Tuning a minibinder against a Bacillota manganese transport regulator

The starting design was a helical minibinder of 94 residues, modelled with its second and fourth helices lying against a manganese transport regulator from Bacillota. Every structure and outcome here comes from prediction, and none was measured at the bench.

Target sequence: MLSPSLEDYLEEIYRFSLNNDVVRVSDIAACLGVTMPSVNNAIRKLSSENYLVYKKYRELVLTDKGRKLGHFLVKRNSILQRFLYVIDSSCDIKAETEAMEHYLSIPTIWAIESLVDFFELNDECAQQFLKHSQKRKQQGLGLVDGYEK

Starting binder: SMSEEDKRRLEKIIELLRKGDEIKAYVEAMILAERLIENSKMSEEELKKALEALRKEKKQMEKEGKKGTLAYEIVQEAIVAVRMRLEELEEEKQ

The two are predicted to dock like this:
Amino acid sequence: MLSPSLEDYLEEIYRFSLNNDVVRVSDIAACLGVTMPSVNNAIRKLSSENYLVYKKYRELVLTDKGRKLGHFLVKRNSILQRFLYVIDSSCDIKAETEAMEHYLSIPTIWAIESLVDFFELNDECAQQFLKHSQKRKQQGLGLVDGYEK
Amino acid sequence: SMSEEDKRRLEKIIELLRKGDEIKAYVEAMILAERLIENSKMSEEELKKALEALRKEKKQMEKEGKKGTLAYEIVQEAIVAVRMRLEELEEEKQ
Repeated sequence: MLSPSLEDYLEEIYRFSLNNDVVRVSDIAACLGVTMPSVNNAIRKLSSENYLVYKKYRELVLTDKGRKLGHFLVKRNSILQRFLYVIDSSCDIKAETEAMEHYLSIPTIWAIESLVDFFELNDECAQQFLKHSQKRKQQGLGLVDGYEK
Repeated sequence: SMSEEDKRRLEKIIELLRKGDEIKAYVEAMILAERLIENSKMSEEELKKALEALRKEKKQMEKEGKKGTLAYEIVQEAIVAVRMRLEELEEEKQ
């Protein structure tokens, strides 16, 4: 089981590999806004678990294990962003997704995907839900004033 | 080909962009990309053509200095979605 931090590194490495032919340690450092030593430490841990390998000149290549997990991590992120959108959350969708995505079980992720797909394919249902959601929000359920979000 | 629902979603994306609601426009674009790939049952050839077009658009945006814009982010995520689907299709052959 990868830590949340290592999952974020692997997800970004995978995303970058889909948009670029070569992935370098420096590219990942720039994308994540972190230091080269921090990236090298994460890469060492990911390599020890057989998610990726070093090539010469600080280039990175994902293993099949790394690509499969990276694929899931990107899909999980997409599913959760769409989930927060379709349930009419007024949150910062990107930040909220980042905060929760590492802690959900696989069965829950797939159940959420099913719900998202249902809403996206059934506009009438989605509109009925939106009306219900707006009505509940008007009831003033913001009783958590002062809670740090 | 695009369904009527897909066309309405595209119109909604354009409307959201006009209003400056970039977050909602981005998420709607993610939904549209997923629906087009899945619902249209795009062939491997169609996906490769889409990928080529997206890469050309990405390069043009880079030449125009548009890195970091919402449009650039949407193109990057579209490339991700298309390549992930191509990987799924390759896996299914095995």

On the binder's helix 2, Val27, Met30 and Ile31 covered the target surface around Gln81, Arg82 and Tyr85. On helix 4, Val80 rested against the target's Leu18, and Met84 lay among its Tyr14, His71, Val74 and Lys75. Each variant was made from, and compared with, the incumbent, meaning the leading design at that point.

The first variant, I23Q+N39L+Q76L, was predicted to improve binding. Binder Ile23 had simply leaned on the target's Ile93, whereas glutamine kept that contact and hydrogen-bonded to the backbone of Cys91 and Ile93. Leu39 sat more fully against target Leu121 than asparagine had, and Leu76 preserved a backbone hydrogen bond to target Asn19. The mutations could not be credited separately, and all three were carried forward.

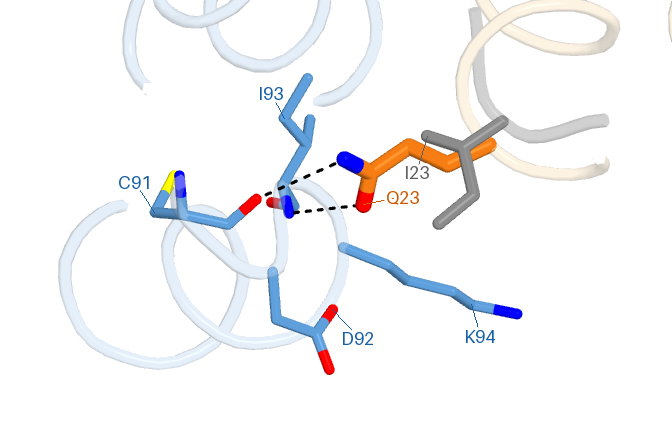
I23Q beside target Cys91, Asp92, Ile93 and Lys94, with the old side chain gray, the new one orange and target residues blue. In every panel, a dashed line is a polar contact in that particular model; the description keeps to bonds found in a majority of the models.

I31F+M84W was expected to be a much weaker binder. The model could no longer place it reliably on the target. Both original side chains had been nestled among several target residues, so the larger rings may not have fitted.

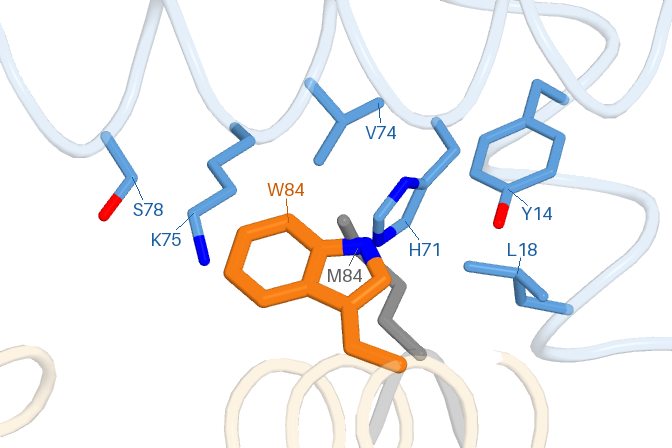
M84W with target Tyr14, Leu18, His71, Val74, Lys75 and Ser78.

The calculation strongly disfavored Q23M+V27Y+M84Y. Met23 lost glutamine's hold on the target loop. Tyr27 hydrogen-bonded to target Gln81 but left Arg82, while Tyr84 bonded to target His71 and gave up methionine's other neighbors. The new hydrogen bonds apparently did not repay what was lost.

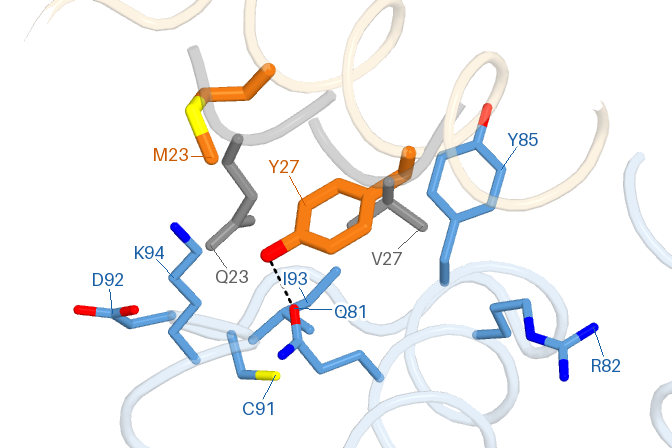
V27Y and Q23M near target Gln81, Arg82, Tyr85 and Ile93.

E5R+E28M+L39M left predicted binding about the same. Arg5 replaced a like-charge encounter with target Asp123 by a salt bridge, Met28 stayed against target Tyr85 without glutamate's hydrogen bond, and Met39 still met target Leu121. Gains and losses may have cancelled, and the incumbent stayed.

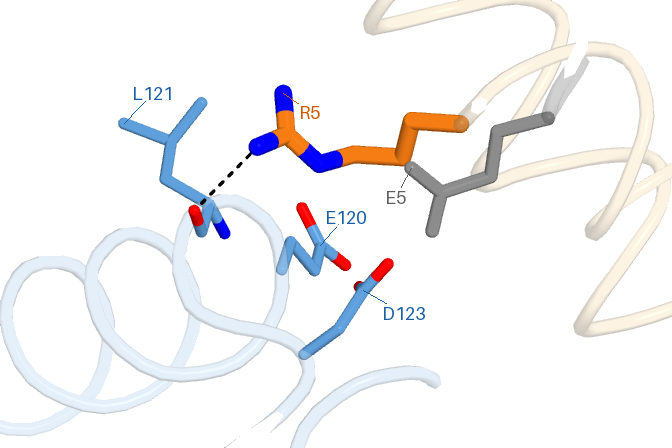
E5R with target Glu120, Leu121 and Asp123.

Q23I+I31Y brought a large predicted loss. Restoring isoleucine removed the hydrogen bonds to the target loop, and Tyr31 kept the target's Tyr85 and Glu120 but lost Arg82. Binder Lys24, Val27 and Met30 also shed contacts, suggesting that the bulkier ring disturbed the seating of helix 2.

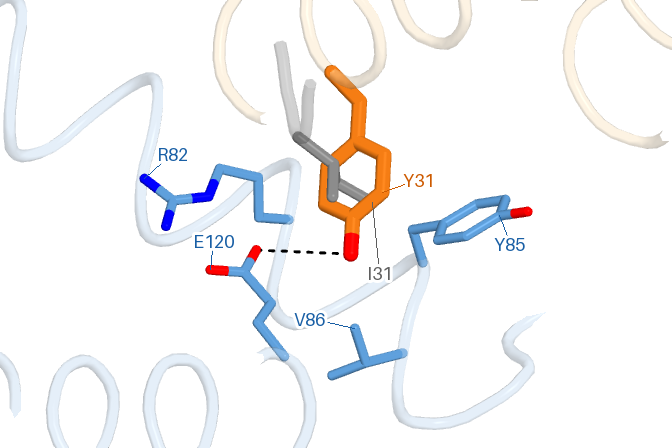
I31Y among target Arg82, Tyr85, Val86 and Glu120.

E28M+R35K was predicted to bind more weakly. Met28 again lacked the hydrogen bond to target Tyr85. Binder Arg35 had bonded to the target's Glu120 backbone and paired with Asp123, whereas lysine only grazed Glu120. The two polar losses may have added up.

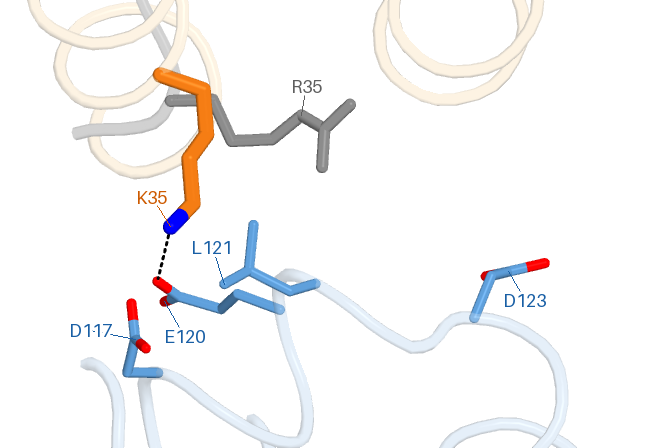
R35K near target Asp117, Glu120, Leu121 and Asp123.

Q23F+L76R was predicted to impair binding. Phe23 touched the target's Gln81, Ile93 and Lys94, but its ring could not make glutamine's hydrogen bonds. Arg76 kept the same contacts with target Asn19. The binder shifted, and its Met30 came away from target Ser78 and Gln81.

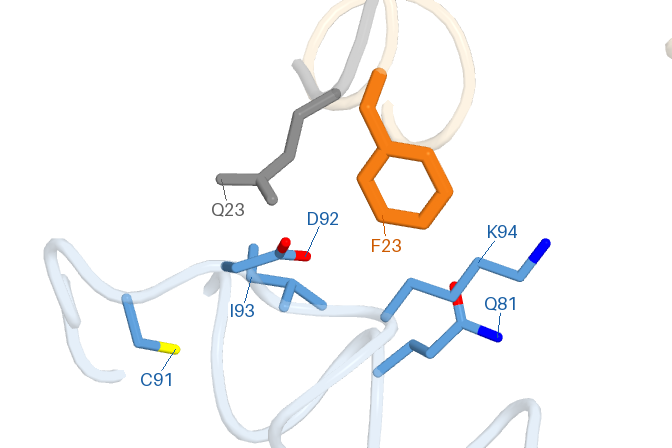
Q23F with target Gln81, Cys91, Asp92, Ile93 and Lys94.

E34H on its own gave a predicted gain. Binder Glu34 had lain against target Arg82, close to the like charge of Asp117. Histidine kept the Arg82 contact and hydrogen-bonded to Asp117, which plausibly turned a repulsion into an attraction. This variant became the incumbent.

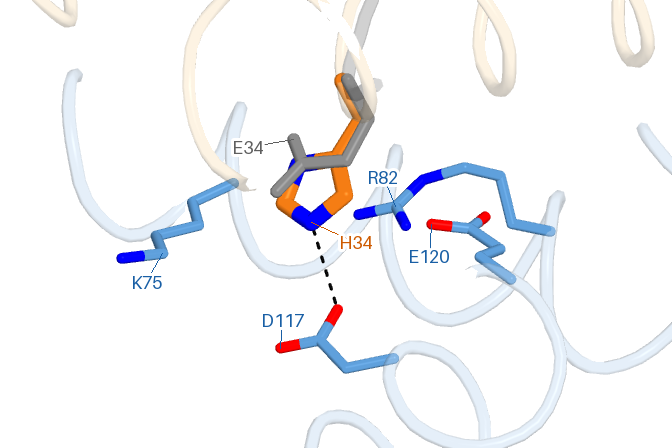
E34H with target Lys75, Arg82, Asp117 and Glu120.

With E5Y+R35K, the prediction hardly moved. Tyr5 lay against target Asp123 without glutamate's negative charge, and Lys35 touched target Glu120 in place of arginine's backbone hydrogen bond. Lysine was therefore tolerable in this setting, though neither mutation was kept.

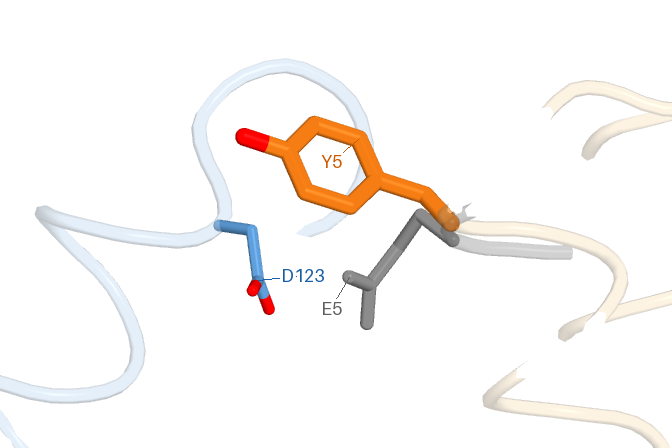
E5Y beside target Asp123.

Q23A+V80Y+M84S was predicted to bind far more weakly. No dependable binding arrangement emerged. Alanine removed the binder's polar link to the target loop, tyrosine added bulk where valine had met target Leu18, and serine was probably too short to fill methionine's place. Any of these could have been responsible.

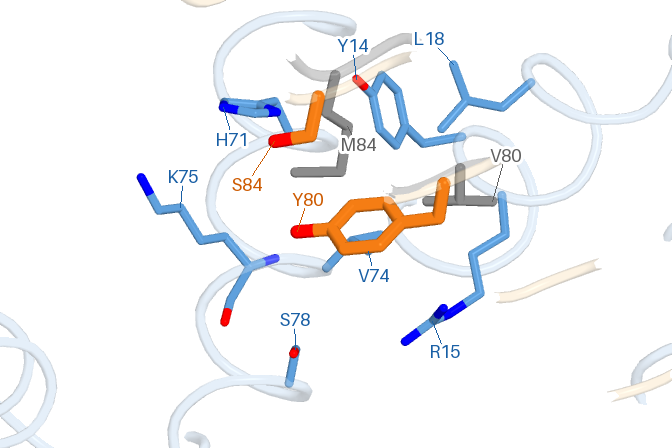
V80Y and M84S near target Tyr14, Leu18, His71, Val74 and Lys75.

The calculation heavily disfavored E5Q+M30Y. Gln5 merely brushed the target around Asp123. Binder Met30 had spanned target Ser78, Gln81 and Arg82, but tyrosine reached only Ser78, and binder Gln23 and Lys24 lost contacts too. Since other variants had tolerated changes at position 5, the rigid ring at 30 was the likelier cause.

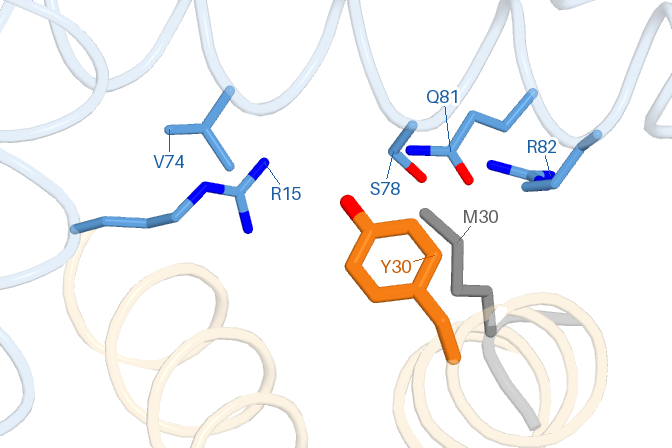
M30Y with target Arg15, Val74, Ser78, Gln81 and Arg82.

Y26W+E38Y was expected to be a stronger binder. Binder Tyr26 had scarcely reached target Gln81, while tryptophan hydrogen-bonded to it and lay against Lys94, a pairing that suits a broad ring with an NH donor. Tyr38 made only glancing contact with target Lys75, where glutamate had made nothing lasting. The contacts pointed toward Trp26, but neither mutation was tested alone, and both joined the incumbent.

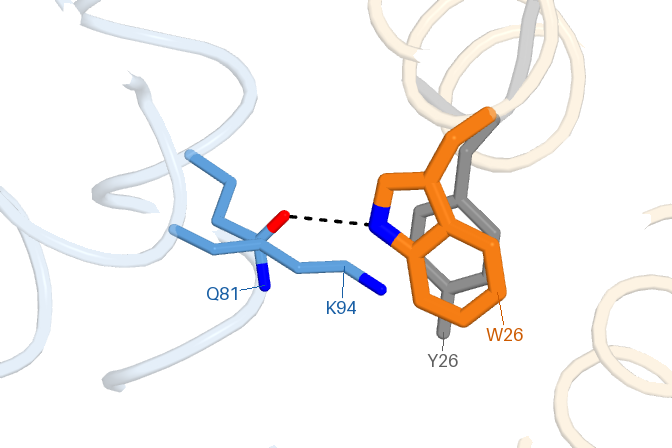
Y26W with target Gln81 and Lys94.

H34D+E77I came out as a predicted loss. Asp34 formed a salt bridge with target Arg82, but it lost histidine's bond to Asp117 and sat near the like charge of Glu120. Ile77 gave up glutamate's salt bridge to target Arg15, and binder Val80 also lost touch with that arginine.

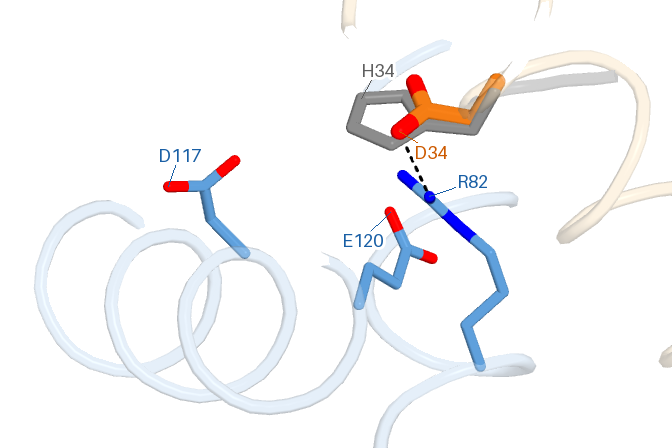
H34D with target Arg82, Asp117 and Glu120.

E28D made no appreciable difference to predicted binding. The shorter acid kept the hydrogen bond to target Tyr85 while losing the close contact along its side chain, suggesting some latitude in length. Glutamate was retained.

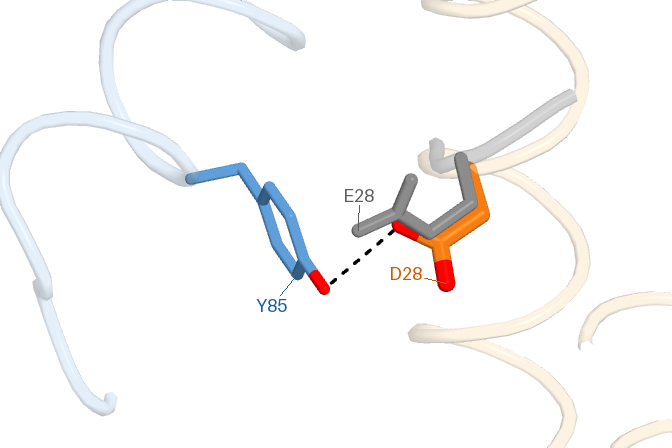
E28D beside target Tyr85.

Q23F+E87F+E91W was predicted to bind more weakly. Phe23 traded the loop hydrogen bonds for contact with target Asp92 and Lys94. Phe87 exchanged a hydrogen bond to target Tyr14 for contact with Leu18, and binder Trp91 settled against target Lys68 and His71, where glutamate had hardly reached. The added aromatic surface seemingly did not replace the polar links.

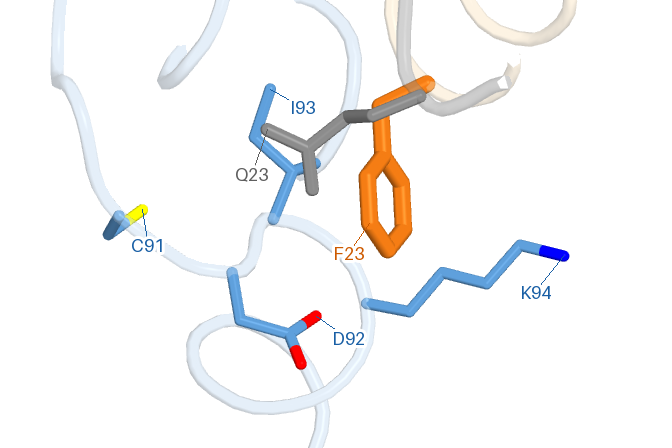
Q23F with target Cys91, Asp92, Ile93 and Lys94.

For K58R, predicted binding was essentially unchanged. On binder helix 3, arginine kept lysine's hydrogen bond to the target's Asn19 backbone and added one to Asn20. The contacts did not explain why this brought no benefit, and lysine stayed.

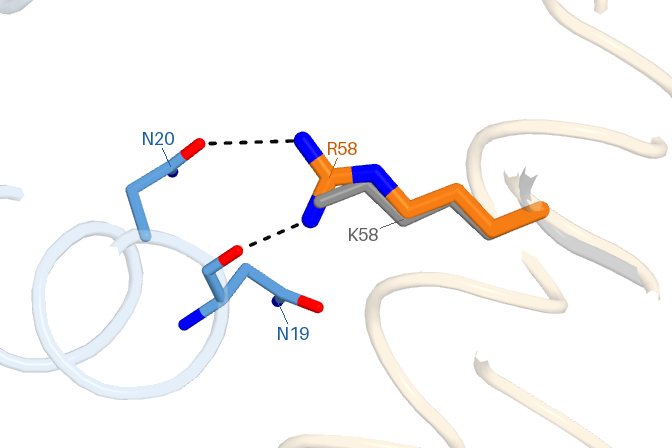
K58R with target Asn19 and Asn20.

E5S+R35L+L39Y was predicted to bind about as well as the incumbent. Ser5 withdrew from target Asp123, and binder Arg9 lost its salt bridge there. Leu35 swapped arginine's hydrogen bond for contact with target Glu120 and Leu121, while Tyr39 kept Leu121 and hydrogen-bonded to Asp117. This edge appeared to accept different chemistries, but nothing was carried forward.

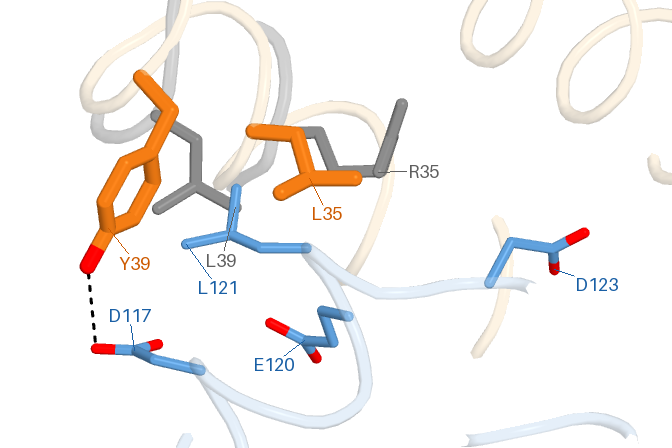
L39Y and R35L with target Asp117, Glu120, Leu121 and Asp123.

H34E+E77Q was neither favored nor disfavored by the calculation. Glu34 lost the bond to target Asp117 but formed a salt bridge with Arg82, Gln77 lost the salt bridge to target Arg15, and binder Tyr38 gained a hydrogen bond to target Lys75. These new contacts may have compensated, so histidine's earlier advantage perhaps depended on its surroundings. The incumbent stood.

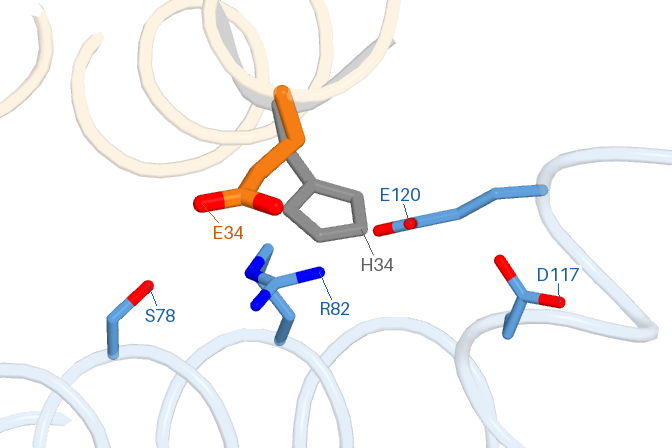
H34E with target Ser78, Arg82, Asp117 and Glu120.

The best design overall thus carried I23Q+Y26W+E34H+E38Y+N39L+Q76L. It had a confidently modelled interface and was predicted to bind far more tightly than the start.

Final binder: SMSEEDKRRLEKIIELLRKGDEQKAWVEAMILAHRLIYLSKMSEEELKKALEALRKEKKQMEKEGKKGTLAYEIVLEAIVAVRMRLEELEEEKQ

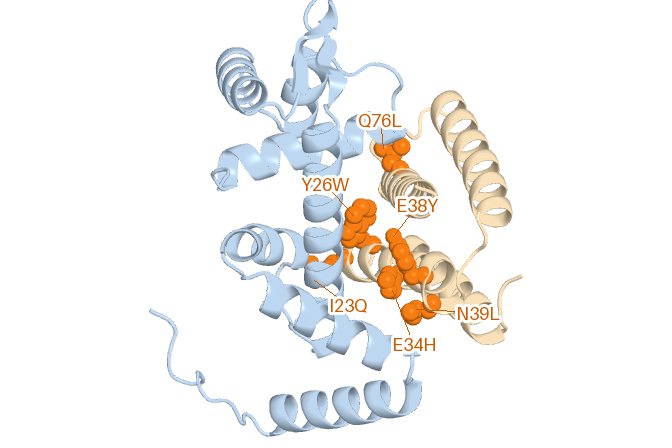
The whole final complex, with the target pale blue, the binder pale orange and side chains that differ from the start as orange spheres.

The predictions favored an aliphatic core on the binder: Val27, Met30 and Ile31 over the target's Arg82 and its neighbors, Val80 against Leu18, and Met84 in the Tyr14, His71, Val74 and Lys75 patch. Every variant that put an aromatic ring at one of these binder positions was a large predicted loss, although each also carried other mutations.

Around that core, the calculations favored side chains that could hydrogen-bond: Gln23 to the target's loop backbone, Trp26 to its Gln81 and His34 to its Asp117. Variants that replaced Gln23 with a nonpolar residue always fared worse, again alongside other changes. Binder positions 5, 28, 35, 39 and 58 were more forgiving, though E28M+R35K was disfavored as a pair. The predictions argued most clearly against crowding the core or trading the loop hydrogen bonds for hydrophobic contact.